# Tuning a minibinder against a DUF5348 protein

The starting design is a 67-residue minibinder that lays its first and third helices against the strands of a DUF5348 domain-containing protein from Bacillales.

Starting design: MSESEPSNLIELLRYFLRFRKENGLSNEELKEYLEKKMEKIDDPEAKEMIKAVIDVLDEIEVDDEDQ

Target: MKSLWKDMKYNEDLDCWVVFWGDNTGYKVRCGDWFELHLGDGRKLSCRIELGREWYIIVGRNDTKFYLKPNETYQVDI

Structure prediction before any mutation:
Amino acid sequence: MKSLWKDMKYNEDLDCWVVFWGDNTGYKVRCGDWFELHLGDGRKLSCRIELGREWYIIVGRNDTKFYLKPNETYQVDI
Amino acid sequence: MSESEPSNLIELLRYFLRFRKENGLSNEELKEYLEKKMEKIDDPEAKEMIKAVIDVLDEIEVDDEDQ
């Protein structure tokens, strides 16, 4: 059964990313949390979020680092 | 598609996944194409973004809905 992807948005006041379940419920993403990032067309990436000086995600066996853009909304499953 | 670059890595990854599909390329063929493209790029940030795409192509999963 396929679940709906949720919006993950940056909250500047809290300096954290928040995942919304669509009914005002928000989960504050914690450093080290794993989630799946939606790429579209039925494709996804498993990643772990981390905080250095800025928020980034770690993807794959080579620990490829991708910095998140605070003004973007990402689609995730956490 | 437009000459303007995608504004983030996820958009860039989506772009090349569509490019692969439209051109009937294997993962290896796409990697080779991207490596050649990277040789012609002088911007170090752009090179790192393309390298990151190459690194993660094998990590992309298909949602359970499709075959």

The binder's Leu9, Ile10, Leu13, Ala52 and Val56 cover a largely hydrophobic target surface that includes Leu37, Leu39, Val59, Phe66 and Tyr74. Beyond helix 3, binder Glu61 and Asp63 form backbone hydrogen bonds with target Lys44 and Gly42. All structures and binding changes here are computed predictions, not measurements.

## Trial 1

Binder Leu13 to Val, Arg14 to Leu, Glu59 to Gln and Glu65 to His together score below the starting design. The variant cannot be placed reliably on the target. Leu13 and Arg14 both lean on target Leu39, and Arg14 also hydrogen-bonds to the backbone there, so disturbing that patch is a plausible cause.

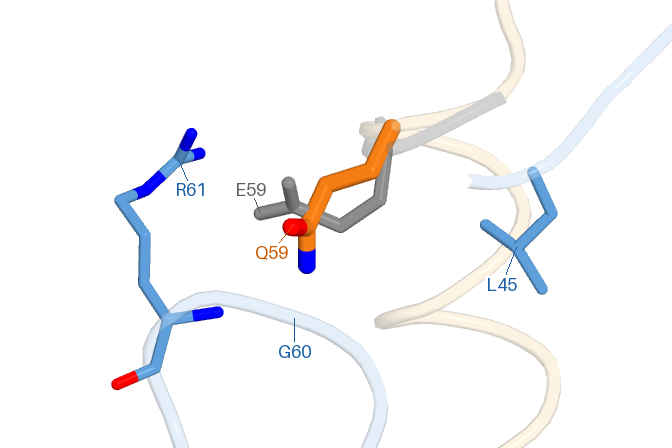
Glu59 to Gln near target Leu45, Gly60 and Arg61, with the old side chain gray, the new one orange and target residues blue. Throughout, dashed lines are the polar contacts of just the one model drawn; the discussion ignores those that don't recur across predictions.

## Trial 2

Leu9 to Phe, in helix 1, leaves predicted affinity about the same. Either side chain rests on target Phe66, but binder Val56 now loses touch with target Thr64 and Phe66. The larger ring brings no evident benefit, and Leu9 stays.

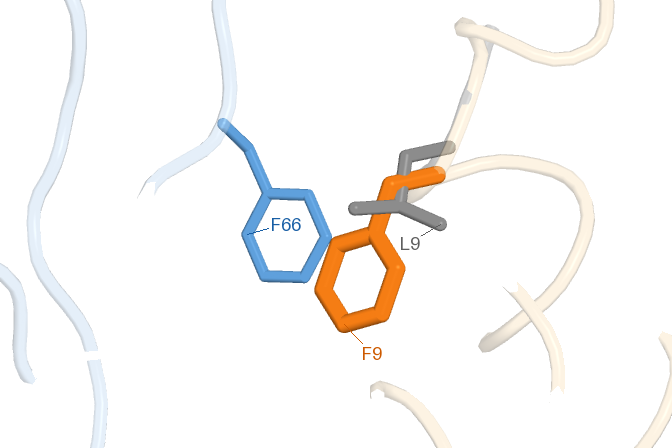
Leu9 to Phe beside target Phe66.

## Trial 3

With Glu59 to Asp and Glu65 to Asn, the design scores level with the start. Asp59, in helix 3, adds a salt bridge to target Arg61 and a hydrogen bond to its backbone, while Asn65 still meets target Lys2. Exposed polar bonds compete with water, which may explain why they add so little. Neither mutation is kept.

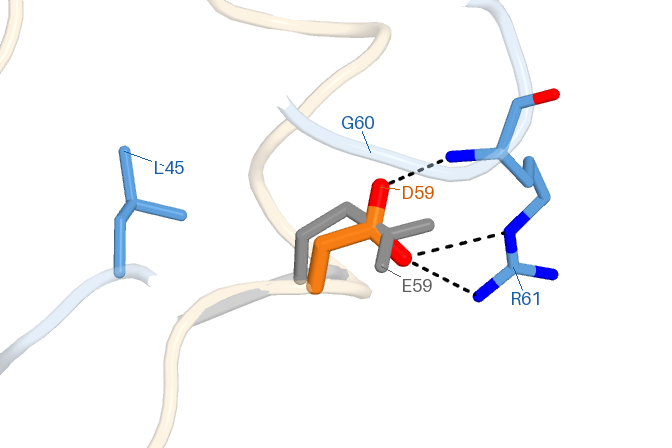
Glu59 to Asp with target Leu45, Gly60 and Arg61.

## Trial 4

Three loop mutations, Ser7 to Thr, Asn8 to Asp and Ile60 to Val, increase predicted affinity. Positions 7 and 8 keep their contacts with target Lys69, and the smaller Val60 holds target Leu39 and Arg43 but no longer reaches Leu45. These contacts do not explain the gain. The variant becomes the best design so far.

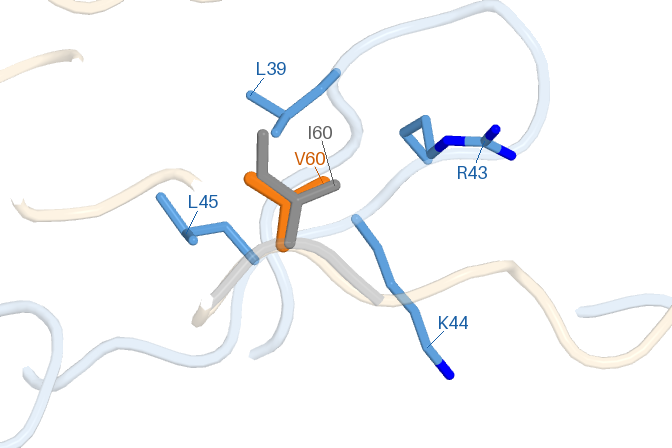
Ile60 to Val among target Leu39, Arg43, Lys44 and Leu45.

## Trial 5

Leu9 to Pro makes the modelled interaction stronger and is carried forward. Proline still sits against target Phe66, which binder Ala52 now touches again. Proline is often comfortable at the start of a helix, and its compact, rigid ring may help both helices settle around the aromatic side chain.

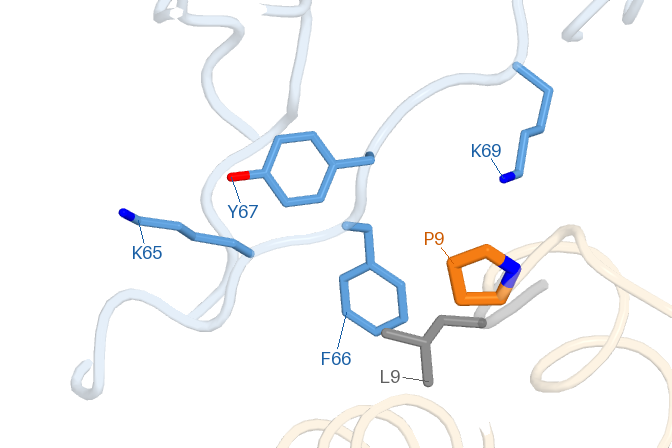
Leu9 to Pro near target Lys65, Phe66, Tyr67 and Lys69.

## Trial 6

Leu13 to Ile, Arg20 to Asn, Val60 to Glu and Val62 to Thr score far below the best design so far. No dependable binding arrangement emerges. One suspect is Glu60, which puts a charge where valine covers target Leu39. Ile13 also changes the shape presented to that same leucine, and the effects cannot be separated.

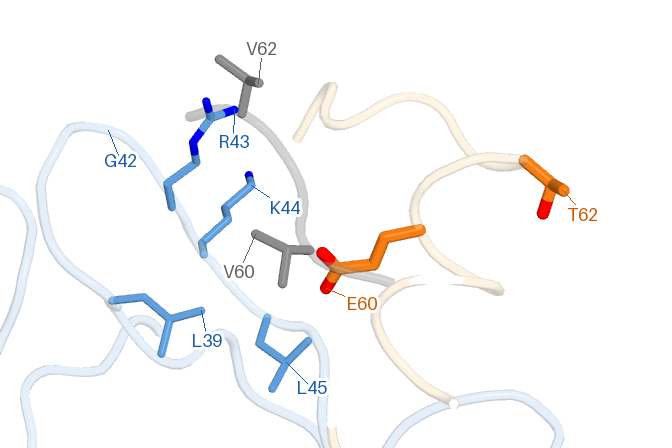
Val60 to Glu and Val62 to Thr, overlaid on the earlier design's pose, with target Leu39, Gly42, Arg43, Lys44 and Leu45.

## Trial 7

Ile10 to Val, Arg14 to Leu and Arg20 to His, all in helix 1, are expected to reduce affinity sharply. Val10 keeps target Phe66 but loses Leu37 and Tyr74, and Leu14 cannot donate arginine's hydrogen bond to the backbone of target His38. Binder Asp8 also lets go of target Lys69 and Tyr74, suggesting that this end of the helix shifts.

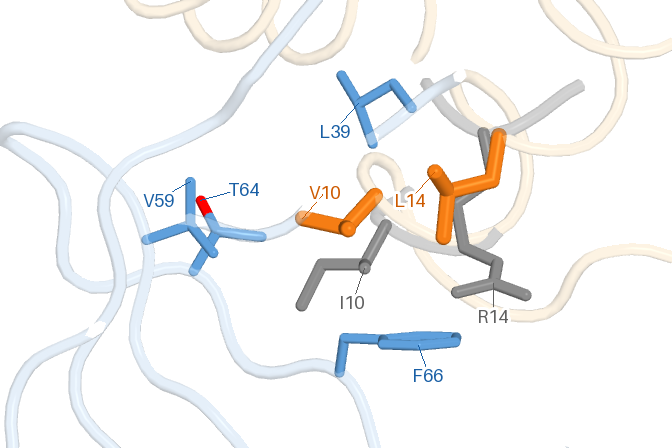
Ile10 to Val and Arg14 to Leu, with the old binder overlaid on the new pose, near target Leu39, Val59, Thr64 and Phe66.

## Trial 8

Ile10 to Ser alone decreases predicted affinity. Isoleucine nestles among target Leu37, Phe66 and Tyr74, whereas the small, polar serine only grazes the surface. Binder Arg14 also loses its bond to target His38. Position 10 appears to need nonpolar bulk, and Ile10 stays.

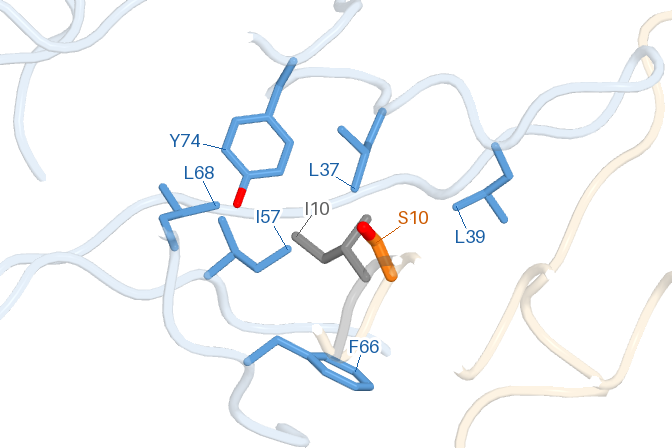
Ile10 to Ser amid target Leu37, Leu39, Phe66 and Tyr74.

## Trial 9

The variant with Pro6 to Phe, Ile10 to Val, Glu11 to Gln and Glu65 to Asn is expected to be a stronger binder, and all four are kept. Unlike in trial 7, Val10 retains target Leu37, Phe66 and Tyr74. Gln11 removes a negative charge near target Glu72, Asn65 reaches target Lys2, and binder Leu13 gains target Phe66, while Phe6 makes no lasting contact. Reduced repulsion may help, though no mutation is isolated.

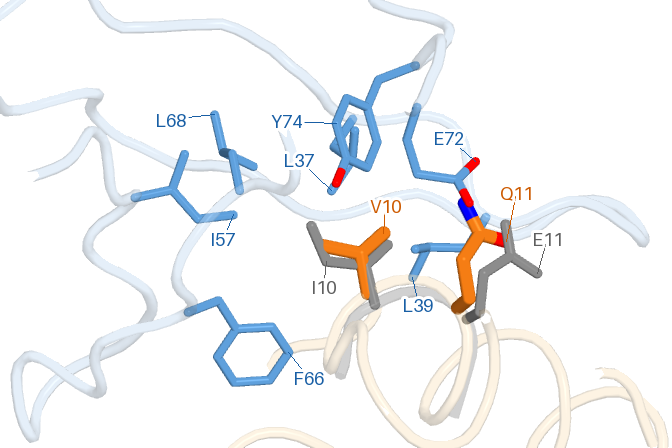
Ile10 to Val and Glu11 to Gln near target Leu37, Phe66, Glu72 and Tyr74.

## Trial 10

After Val10 to Ala, Asp55 to Glu, Glu61 to Arg and Asp63 to Ser, the modelled interaction gets much weaker. Ala10 hardly reaches the hydrophobic patch, echoing serine in trial 8. Glu55 loses a hydrogen bond to target Asn62, and Ser63 gives up target Trp5 and Lys44. The backbone bonds at positions 61 and 63 survive, but apparently cannot make up for these losses.

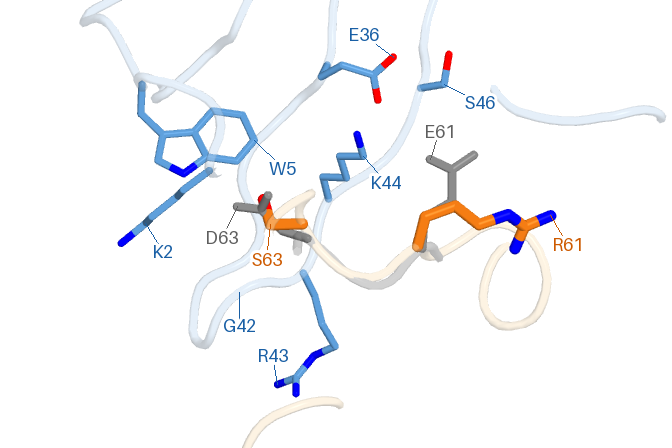
Asp63 to Ser and Glu61 to Arg near target Trp5, Glu36, Gly42 and Lys44.

## Trial 11

Ser4 to Ala makes no appreciable difference to predicted affinity and is not kept. Neither residue engages the target steadily from this spot in the binder's opening loop.

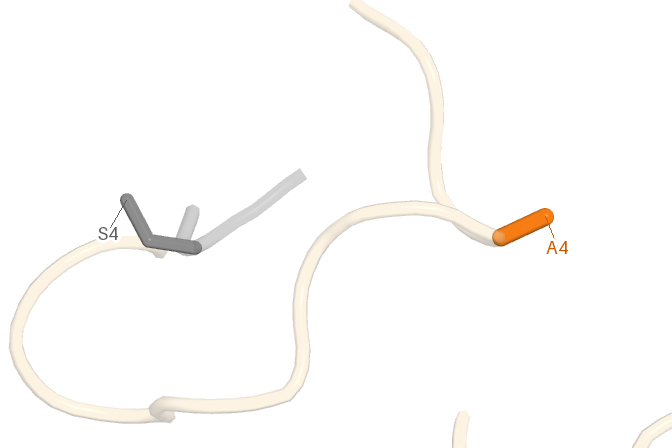
Ser4 to Ala, with the old binder overlaid on the new pose and no target residue close enough to draw.

## Trial 12

Arg14 to Lys and Phe16 to Ala, in helix 1, score above the best design so far and are both adopted. Lys14 stays against target Leu39 without arginine's bond to target His38, so that bond seems dispensable. Position 16 has no stable target contact before or after, and binder Val10 loses target Phe66. The contacts leave the improvement unexplained.

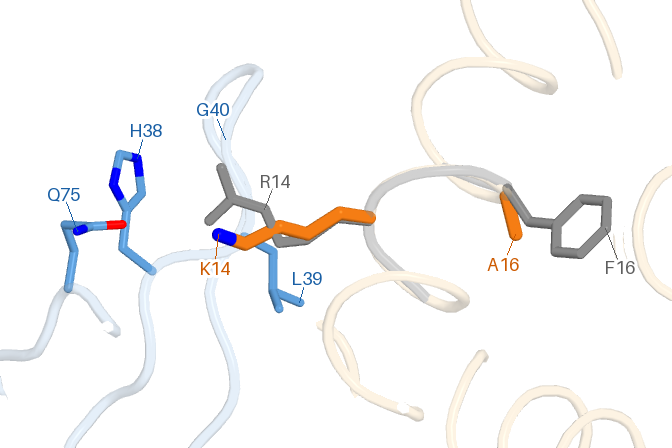
Arg14 to Lys and Phe16 to Ala with target His38, Leu39, Gly40 and Gln75.

## Trial 13

Pro9 to Arg, Glu59 to Asp, Glu61 to Gln and Asp66 to Ser are expected to reduce affinity. Yet polar contacts grow: Arg9 bonds to the backbone of target Lys65, Asp59 pairs with target Arg61, and Gln61 bonds to target Ser46. Giving up the proline favored in trial 5 may outweigh them.

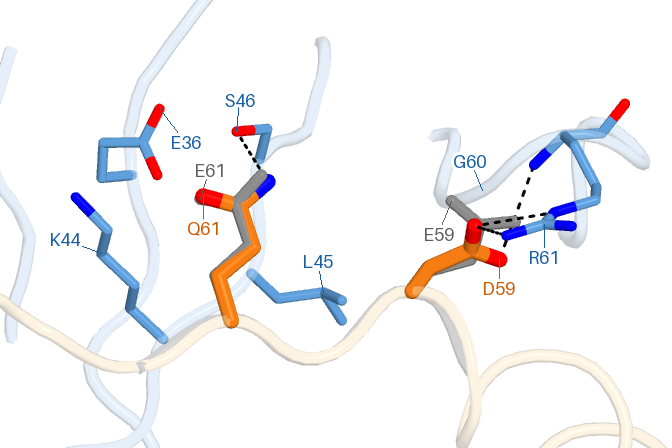
Glu61 to Gln and Glu59 to Asp near target Glu36, Lys44, Ser46 and Arg61.

## Trial 14

With Lys21 to Arg, in helix 1, the modelled interaction is about as strong as before. Both positive side chains form a salt bridge with target Asp41, so they seem interchangeable. New contacts from binder Glu61 and Asn65 to target Ser46 and Ser3 bring no clear benefit, and Lys21 stays.

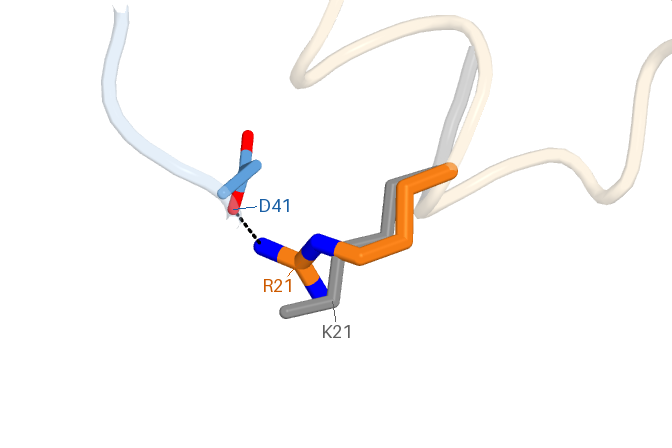
Lys21 to Arg beside target Asp41.

## Trial 15

Leu17 to Val, Asp55 to Glu, Val56 to Glu and Glu61 to Arg cause a large decrease in predicted affinity. Val17 keeps target Leu39 and Arg43, but binder Asp63 loses its hydrogen bond to target Trp5. Glu56 gains one to target Thr64 while pressing a carboxylate against the target's nonpolar Val59 and Phe66, which is probably costly. Glu55 and Arg61 in the binder also feature in trial 10 and may share the blame.

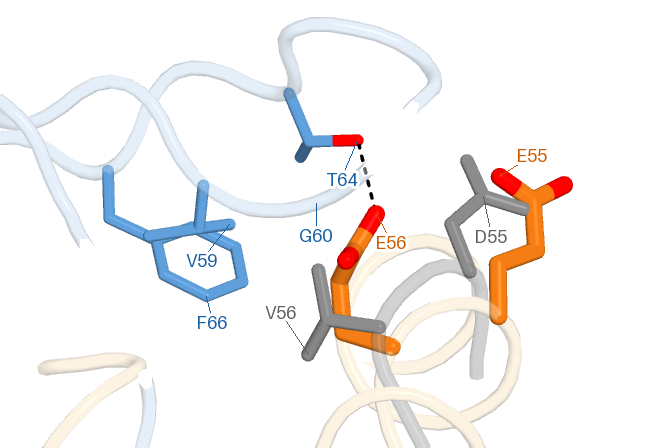
Val56 to Glu and Asp55 to Glu by target Val59, Gly60, Thr64 and Phe66.

## Trial 16

Pro9 to Ala, Glu22 to Ala, Asp43 to Lys and Asp66 to Ala give a design expected to be a weaker binder. Ala9 still touches target Phe66, but binder Thr7 loses its hydrogen bond to target Lys69 and Asp8 its packing against target Tyr74. This again suggests that proline organizes the neighboring loop. Ala66 picks up target Gly42, while positions 22 and 43 stay off the interface.

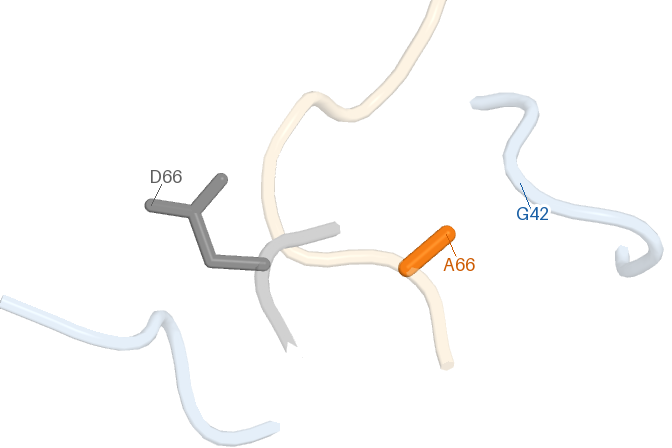
Asp66 to Ala near target Gly42, with the old binder overlaid on the new pose.

## Trial 17

Leu13 to Met, Lys21 to Pro, Val56 to Arg and Asp66 to Glu score far below the best design so far. The complex is too uncertain for its contacts to be read. Proline cannot form the salt bridge to target Asp41 and may distort helix 1, while Arg56 would bring bulk and charge to target Val59 and Phe66.

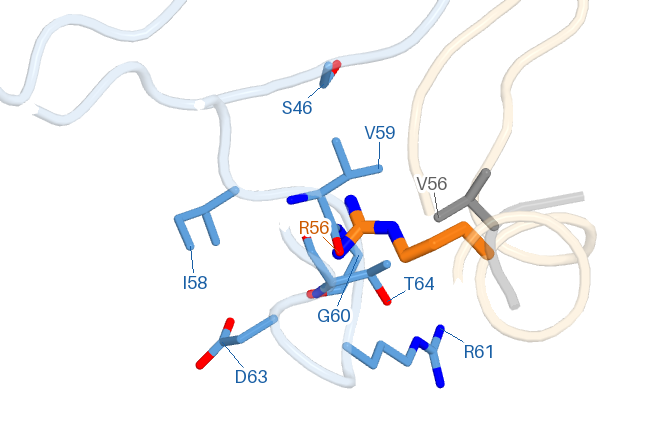
Val56 to Arg, overlaid on the earlier design's pose, near target Val59, Gly60, Arg61 and Thr64.

## Trial 18

Met1 to Gln, Lys21 to Arg, Glu59 to Asp and Asp66 to Ala are expected to enhance affinity and are kept. Arg21 maintains the salt bridge to target Asp41, Asp59 adds one to target Arg61, and Ala66 rests on target Gly42, while Gln1 has no steady partner. All but Gln1 appear in earlier trials without a gain, so the benefit may depend on the combination.

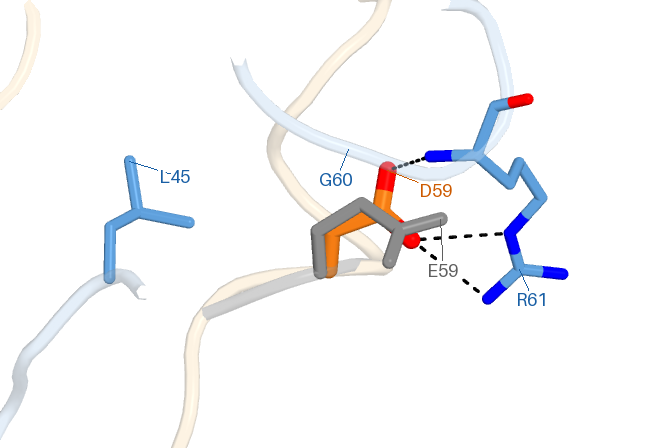
Glu59 to Asp alongside target Leu45, Gly60 and Arg61.

## The final design

The trial 18 variant is the overall best. It scores far above the start, and its interface is predicted with confidence.

Final design: QSESEFTDPVQLLKYALRFRRENGLSNEELKEYLEKKMEKIDDPEAKEMIKAVIDVLDDVEVDDNAQ

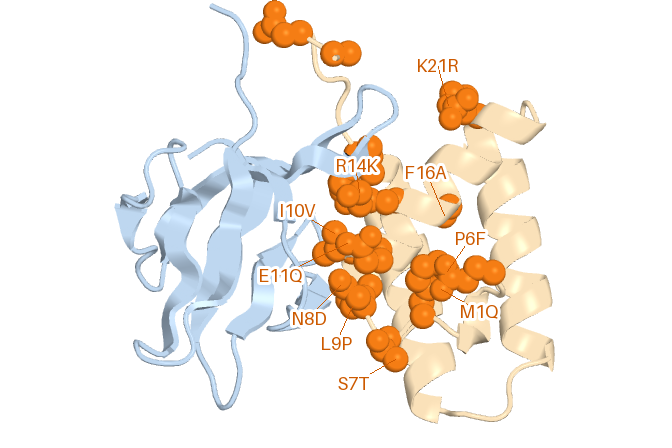
The final complex, with the target pale blue, the binder pale orange and side chains that differ from the start as orange spheres.

## What this target wants from a binder

The predictions favor nonpolar cover for the target's strands: Val or Ile at binder position 10 against target Leu37 and Tyr74, Leu13, Leu17 and Val60 around target Leu39, and Ala52 and Val56 on target Phe66. Pro9, also on Phe66, is the only mutation shown to raise predicted affinity by itself.

Around that core, the favored designs have Thr7 and Asp8 by target Lys69, a neutral residue 11 near target Glu72, Lys or Arg at 14 over target Leu39, and a positive residue 21 facing target Asp41. Binder positions 61 and 63 pair with the target's backbone, and Asp63 also bonds to target Trp5. Asp59 can bridge to target Arg61, though extra polar contacts do not reliably raise predicted affinity.

The predictions argue against Ser at binder position 10. With less certainty, since these come in groups, they also disfavor Ala at 10, Leu at 14, replacing Pro9, and charged side chains at 56 or 60.